Interviewer: The target is the large ribosomal subunit protein mL53 from Chytriomycetaceae, possibly just one domain of it: MAPAFLAFVDKLAINFAPIAKSSRSARTFLFQITADGHKDLNPKLALAVNQNDSIRKPSIEVTYRDKKHLVIESGSLKVADIMRDIQKHAKKLQLEEDTKNSS

The starting binder is a nanobody, numbered sequentially along its chain: QVQLVESGGGLVQAGGSLRLSCAASGSISSFDSMGWYRQAPGKERELVAAIIIEIDLPYYADSVKGRFTISRDNAKNTVYLQMNSLKPEDTAVYYCAAFDFERNTFYWGQGTQVTVSS

Co-folded model of the target and the binder:
């Protein structure tokens, strides 16, 4: 099941070396976010998968719908940590939307 | 222990094609990634093409994009490299590689020579 935070994300860029130990969490993250249902959550999501053998520091770059940018250096992080970091701002955006609709 | 056996190398004229095969002794579905490296005399080994097995996602070095295609046949536990429009610069020993992140283990083939004459 694709993560719900995708509804608040305009762009995701996932940058990693194709065969490197440090890229495992970025590849696992990519698998999870492309799970069934992600297009239903956000059909306008721009997903970029940038593979380059020279990449030493794999990263995930997030652009939220409010244009905030987040860059996560994923090489030493578990997928759960990556998800948690992205969700922090998405929760703020969800709260703002909920507050706006309640008035 | 997994063994990788390459085949399909040889001598070919520029503009020609070759298809490399890498047969694994076990299921390739258990690997995170498989790919092809090459090393020319006096040069560092470079990654030419790779595939992330779980999501069937290919990677190609800029020097081979549009000319080389990586593919796989899970039933035969084999990964292929179709090399078209070959150039003398493609001359190298080509190595098949597979990585199992669960076991933190890299497997290598013995290498197969590709020579492209002008």
């Amino acid at each position: 099941m694709a993560p719900a935070f995708l509804a608040f994300v305009d762009k995701l860029a996932i940058n990693f070396a194709p065969i490197a130990k440090s890229s495992r969490s970025a590849r696992t993250f990519l698998f999870q976010i492309t799970a069934d249902g992600h297009k239903d959550l956000n059909p306008k999501l721009a997903l970029a998968v940038n593979q380059n053998d020279s990449i030493r520091k794999p990263s995930i770059e997030v652009t939220y719908r409010d244009k905030k940018h987040l860059v996560i250096e994923s090489g030493s992080l578990k997928v759960a940590d990556i998800m948690r970091d992205i969700q922090k701002h998405a929760k703020k955006l969800q709260l703002e939307e909920d507050t706006k609709n309640s008035s | 222990q997994v063994q990788l056996v390459e085949s399909g190398g040889g001598l070919v004229q520029a503009g020609g094609s070759l298809r490399l095969s890498c047969a694994a002794s076990g299921s390739i579905s258990s690997f995170d990634s498989m790919g092809w490296y090459r090393q020319a005399p006096g040069k560092e080994r470079e990654l030419v093409a790779a595939i992330i097995i779980e999501i069937d996602l290919p990677y190609y070095a800029d020097s081979v994009k549009g000319r080389f295609t990586i593919s796989r046949d899970n039933a035969k536990n084999t990964v292929y490299l179709q090399m078209n429009s070959l150039k003398p610069e493609d001359t190298a020993v080509y190595y098949c590689a597979a990585f199992d992140f669960e076991r933190n283990t890299f497997y290598w083939g013995q290498g197969t020579q590709v020579t492209v004459s002008s």

Where do they meet?

Designer: The target offers a loop carrying P18, I19 and A20, a helical surface including K21, R24, R27, L30 and F31, and strand residues such as F16 and Q51. The nanobody's CDR2 lies across the helix and strands, while CDR3 covers I19 through R27. All structures and changes in binding here are computed, and none is measured.

Interviewer: What does S33V/N104G do?

Designer: It makes a poorer predicted binder. S33 in CDR1 only grazes the target's P18, I19 and R27, while N104 in CDR3 rests against K21. The variant has no reliable placement. Glycine removes the side chain meeting K21, but either substitution could be responsible.

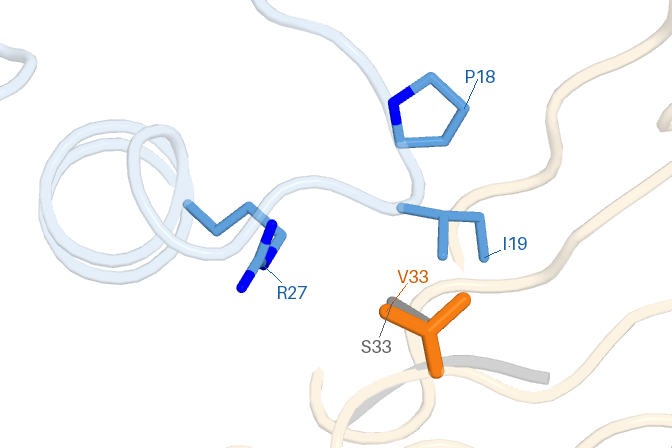
S33V beside target P18, I19 and R27, with the old side chain gray, the new one orange and target residues blue. In every panel, a dashed line is a polar contact in that particular model; the discussion ignores those that don't recur across predictions.

Interviewer: And I55L/Y59T, in CDR2?

Designer: Predicted binding falls, so the start remains the incumbent. I55 sits against the target's L30 and F31, and Y59 against P18 and Q51. Leucine moves a branch and threonine gives up a broad ring, but with no dependable pose I can't separate their effects.

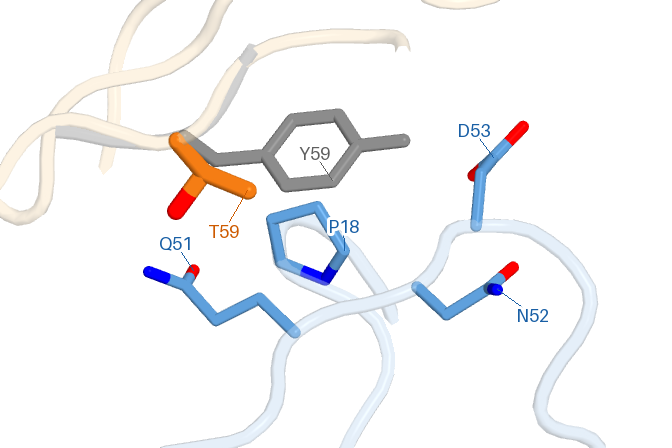
Y59T laid onto the earlier pose, near target P18, Q51, N52 and D53.

Interviewer: What about A50P/F106A?

Designer: This too is a poorer predicted binder, with an uncertain pose. A50 in CDR2 and F106 in CDR3 both touch the target's I19. Proline may strain the backbone, and alanine offers far less hydrophobic cover than phenylalanine.

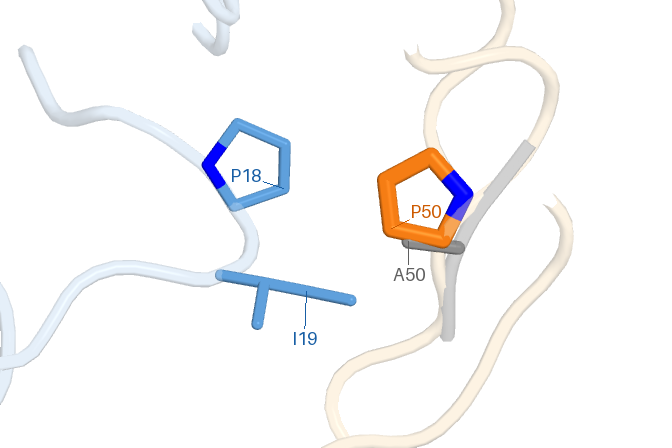
A50P laid onto the earlier pose, near target P18 and I19.

Interviewer: How does E54V/Y59N fare?

Designer: It is predicted to bind less well than the start. E54 in CDR2 leans on the target's F31, and Y59 again loses the ring that covers P18 and Q51. Both replacements are shorter and may not reach, though no trustworthy pose confirms that.

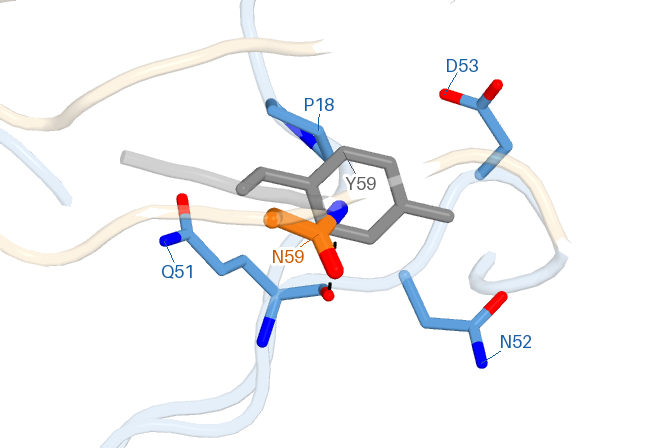
Y59N with target P18, Q51, N52 and D53.

Interviewer: What comes of E54R/D56N/F99I?

Designer: A better predicted binder, which becomes the incumbent. R54 keeps the contact with the target's F31, and neither residue at 56, also in CDR2, steadily touches the target. In CDR3, I99 holds I19 but lets go of K21. The binder's I52 also gains F31, and its L57 gains V49. Shedding negative charge might help, or isoleucine might fit better; the credit stays shared.

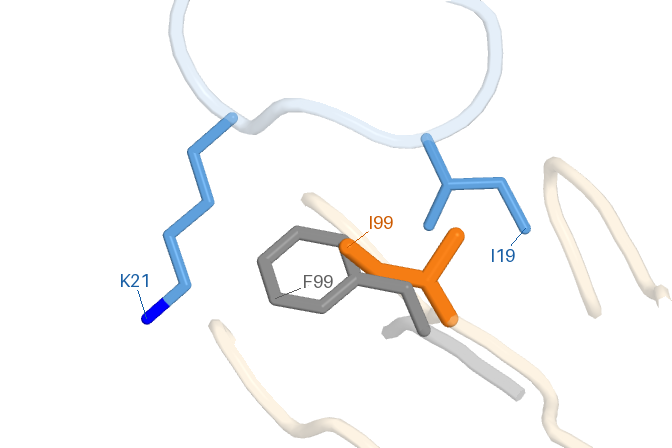
F99I with target I19 and K21.

Interviewer: What happens with I55V alone?

Designer: It is a far poorer predicted binder. Valine is just one carbon smaller, yet the variant has no convincing placement. I infer that isoleucine's full reach matters against the target's hydrophobic L30 and F31.

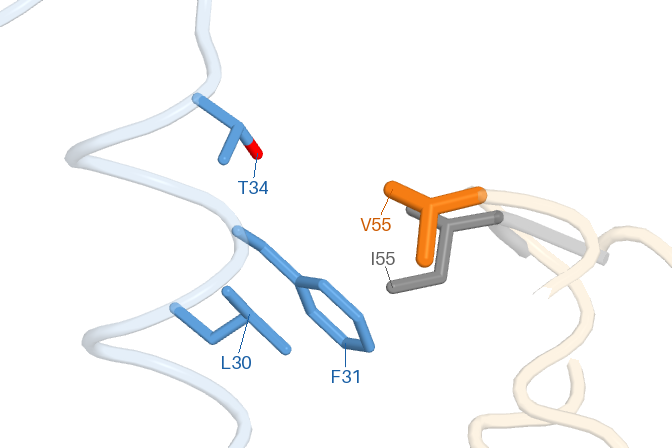
I55V with target L30, F31 and T34.

Interviewer: And D32S/S33A, in CDR1?

Designer: Predicted binding drops sharply. In the incumbent, D32 brushes the target's R27 and S33 hydrogen-bonds to it. The variant removes both a negative charge and that hydroxyl beside the arginine, which may be why its pose is unresolved.

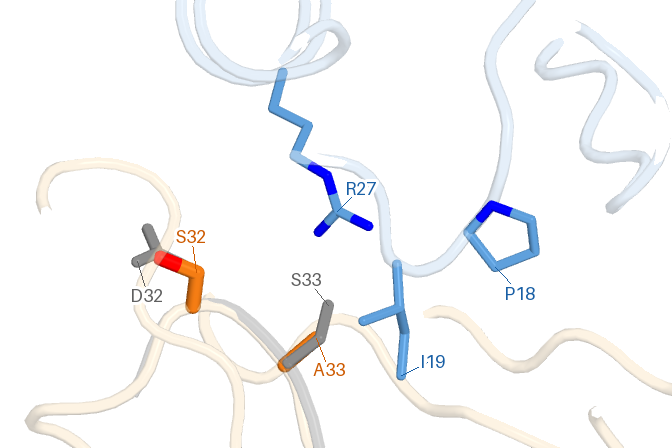
D32S/S33A laid onto the earlier pose, near target P18, I19 and R27.

Interviewer: Where does L57E/Y59F come out?

Designer: Far below the incumbent in predicted binding, and without a settled pose. Glutamate brings charge to the CDR2 position that meets the target's hydrophobic V49. Phenylalanine keeps the ring that lay on P18 and Q51 but lacks the hydroxyl. Either could hurt.

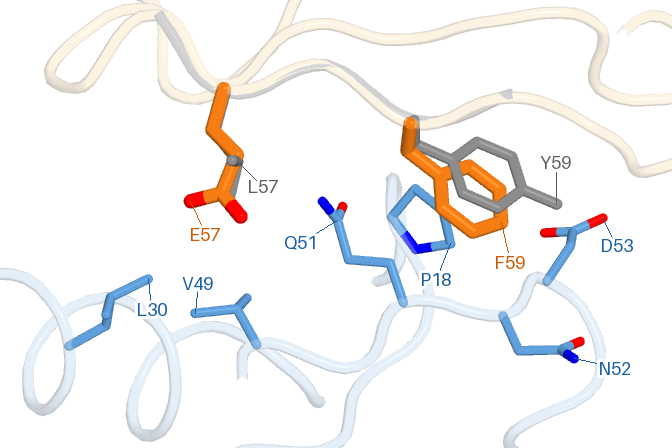
L57E/Y59F laid onto the earlier pose, near target P18, L30, V49, Q51, N52 and D53.

Interviewer: What does G35N/I55F give?

Designer: A much poorer predicted binder. G35 in CDR1 just skims the target's I19, so asparagine may crowd that space, while phenylalanine may be too bulky for L30 and F31. No credible pose shows which.

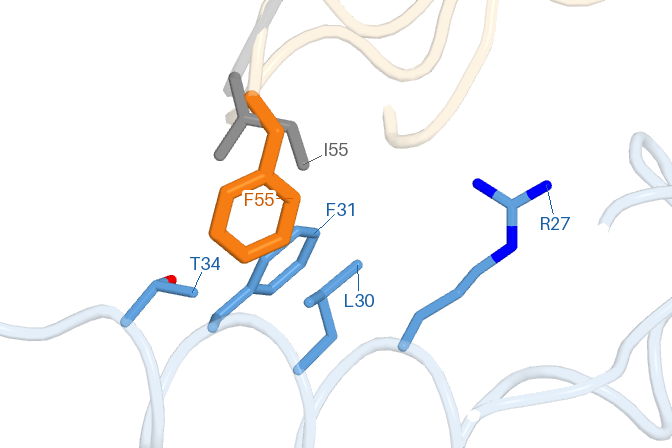
I55F laid onto the earlier pose, near target R27, L30, F31 and T34.

Interviewer: And I55V/I99A?

Designer: It is also a far poorer predicted binder, with no reliable pose. It trims the side chains meeting the target's L30, F31 and I19. Since I55V is so costly alone, this says little about alanine at 99.

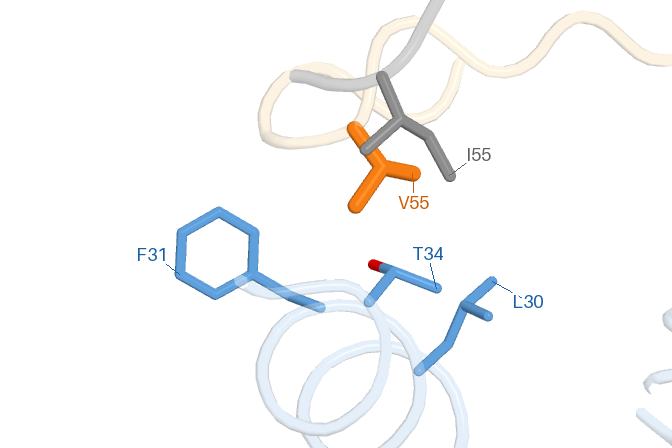
I55V with target L30, F31 and T34.

Interviewer: How about R54K/E102W?

Designer: This is a better predicted binder and takes over as incumbent. K54 still lies against the target's F31. In CDR3, E102 had a salt bridge to R24 at the start but by now hardly reaches it; W102 forms a backbone hydrogen bond there. The binder's D32 gains a salt bridge to R27, and S33 meets I19. Meanwhile A50 loses I19, I52 loses F31 and L57 loses V49, so the interface trades some contacts for others.

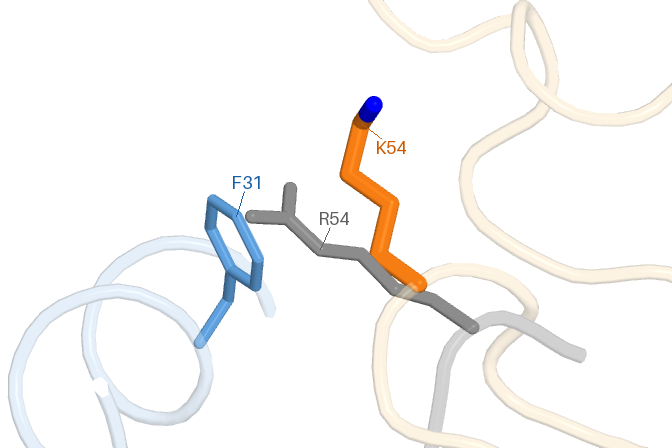
R54K with target F31.

Interviewer: What about K54R?

Designer: Predicted binding improves, and this becomes the incumbent. Arginine keeps F31 and adds a hydrogen bond to the target's T28, plausibly through its longer reach and branched polar tip. This variant differs from the earlier R54 incumbent only by E102W, so tryptophan earns credit too. Its hydrogen bond uses the backbone, so the contacts don't explain why that side chain helps.

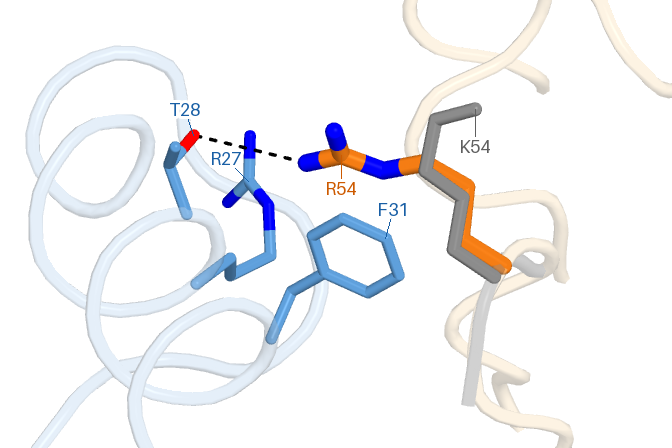
K54R with target R27, T28 and F31.

Interviewer: What follows from D32G/I55L/F106I?

Designer: A far poorer predicted binder, in a shifted pose. G32 loses the salt bridge to the target's R27 and only grazes F31. L55 leaves L30 and F31 for the target's T34 and L47, while I106 keeps I19 but loses K21. The binder's R54 now hydrogen-bonds to T34, and its I52 swaps F16 for V49. The new contacts apparently don't repay the lost ones.

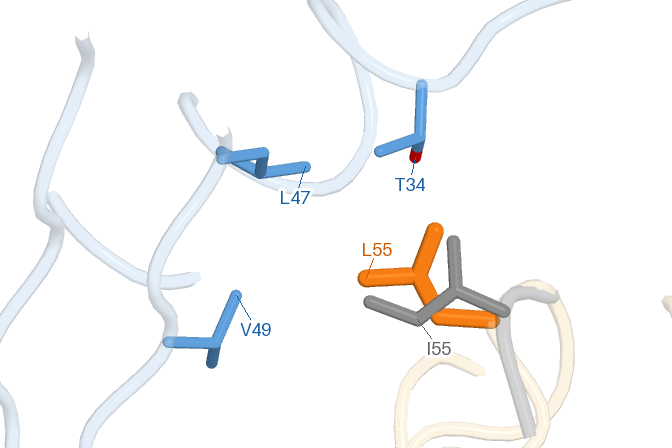
I55L with target T34, L47 and V49, the old binder laid onto the new pose.

Interviewer: And Y59I/I99G/N104Y?

Designer: That variant is predicted to bind much less well, and its placement is uncertain. It removes the ring over the target's P18 and Q51, and the side chain against I19 and K21. It also replaces N104, which now hydrogen-bonds to K21's backbone and nestles against K21 and R24. Any of these losses could matter.

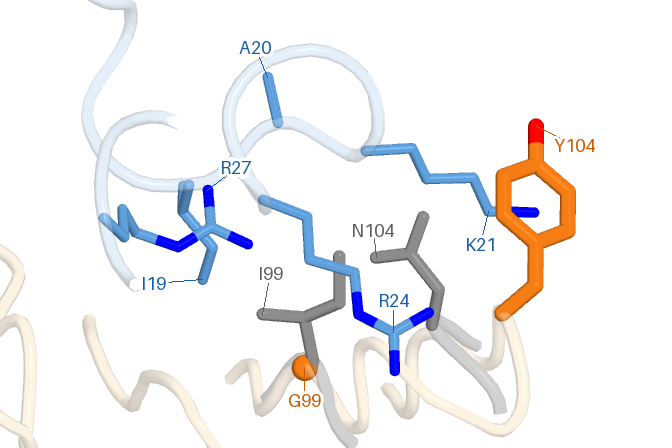
N104Y/I99G laid onto the earlier pose, near target I19, A20, K21, R24 and R27.

Interviewer: What does S33V/I52L do?

Designer: It yields a better predicted binder, the new incumbent. V33 keeps the target's I19 and adds R27, while L52 in CDR2 retains F16 and R27. The binder's A50 now meets P18 and I19, and I99 reaches A20, suggesting a snugger hydrophobic fit around the loop. Neither substitution is isolated. S33V also appeared in the poorer pairing with N104G, so either glycine was the trouble or valine depends on its neighbors.

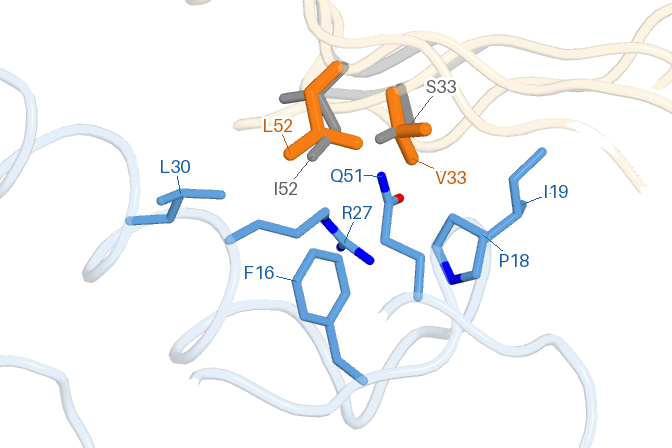
I52L/S33V with target F16, P18, I19, R27, L30 and Q51.

Interviewer: And P58A/N104T?

Designer: It is a far poorer predicted binder, lacking a dependable pose. P58 in CDR2 hydrogen-bonds through its backbone to the target's Q51, and alanine may loosen that geometry. Threonine may not reach K21's backbone as N104 does. The incumbent stays.

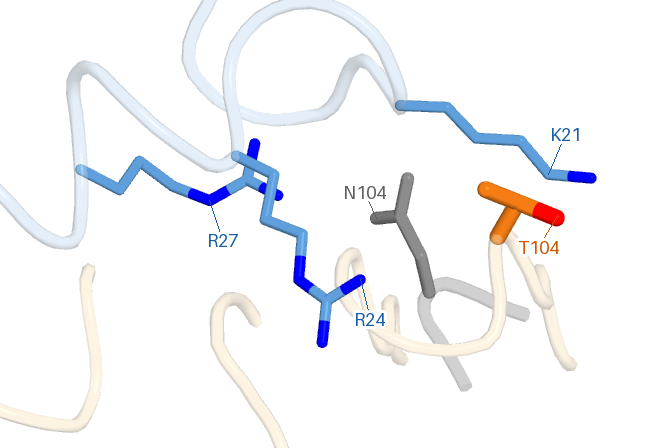
N104T laid onto the earlier pose, near target K21, R24 and R27.

Interviewer: Which design comes out best overall?

Designer: The one carrying S33V/I52L/E54R/D56N/F99I/E102W. It is a far better predicted binder than the start, with a confidently modelled interface: QVQLVESGGGLVQAGGSLRLSCAASGSISSFDVMGWYRQAPGKERELVAAILIRINLPYYADSVKGRFTISRDNAKNTVYLQMNSLKPEDTAVYYCAAIDFWRNTFYWGQGTQVTVSS

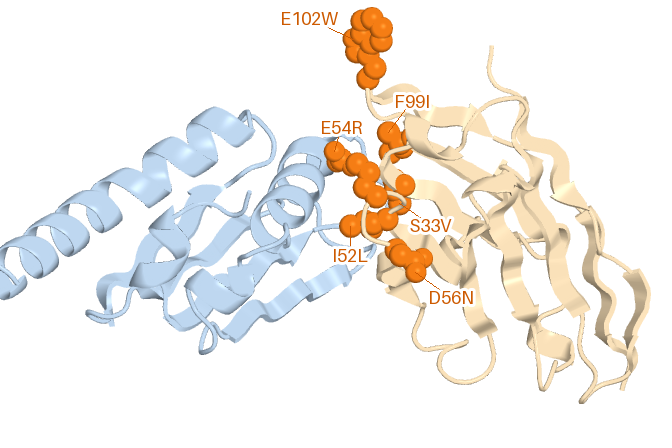
The whole final complex, with the target pale blue, the binder pale orange and side chains that differ from the start as orange spheres.

Interviewer: So what does this target want from a binder?

Designer: The predictions favor hydrophobic cover around the target's P18 and I19, supplied by the binder's V33, A50, Y59, I99 and F106, with framework Y37 and L47. They favor isoleucine at 55 against L30 and F31, leucine at 52 against F16 and R27, and arginine over lysine at 54, reaching T28. Polar contacts complete the interface: D32 with R27, N104 with K21's backbone, the backbones of F101 and W102 with R24, and that of P58 with Q51.

The clearest thing to avoid is shortening I55. Every variant that otherwise replaces it, or alters D32, Y59, N104 or F106, is also a poorer predicted binder, though those substitutions come in combinations, so the case for keeping each is less certain.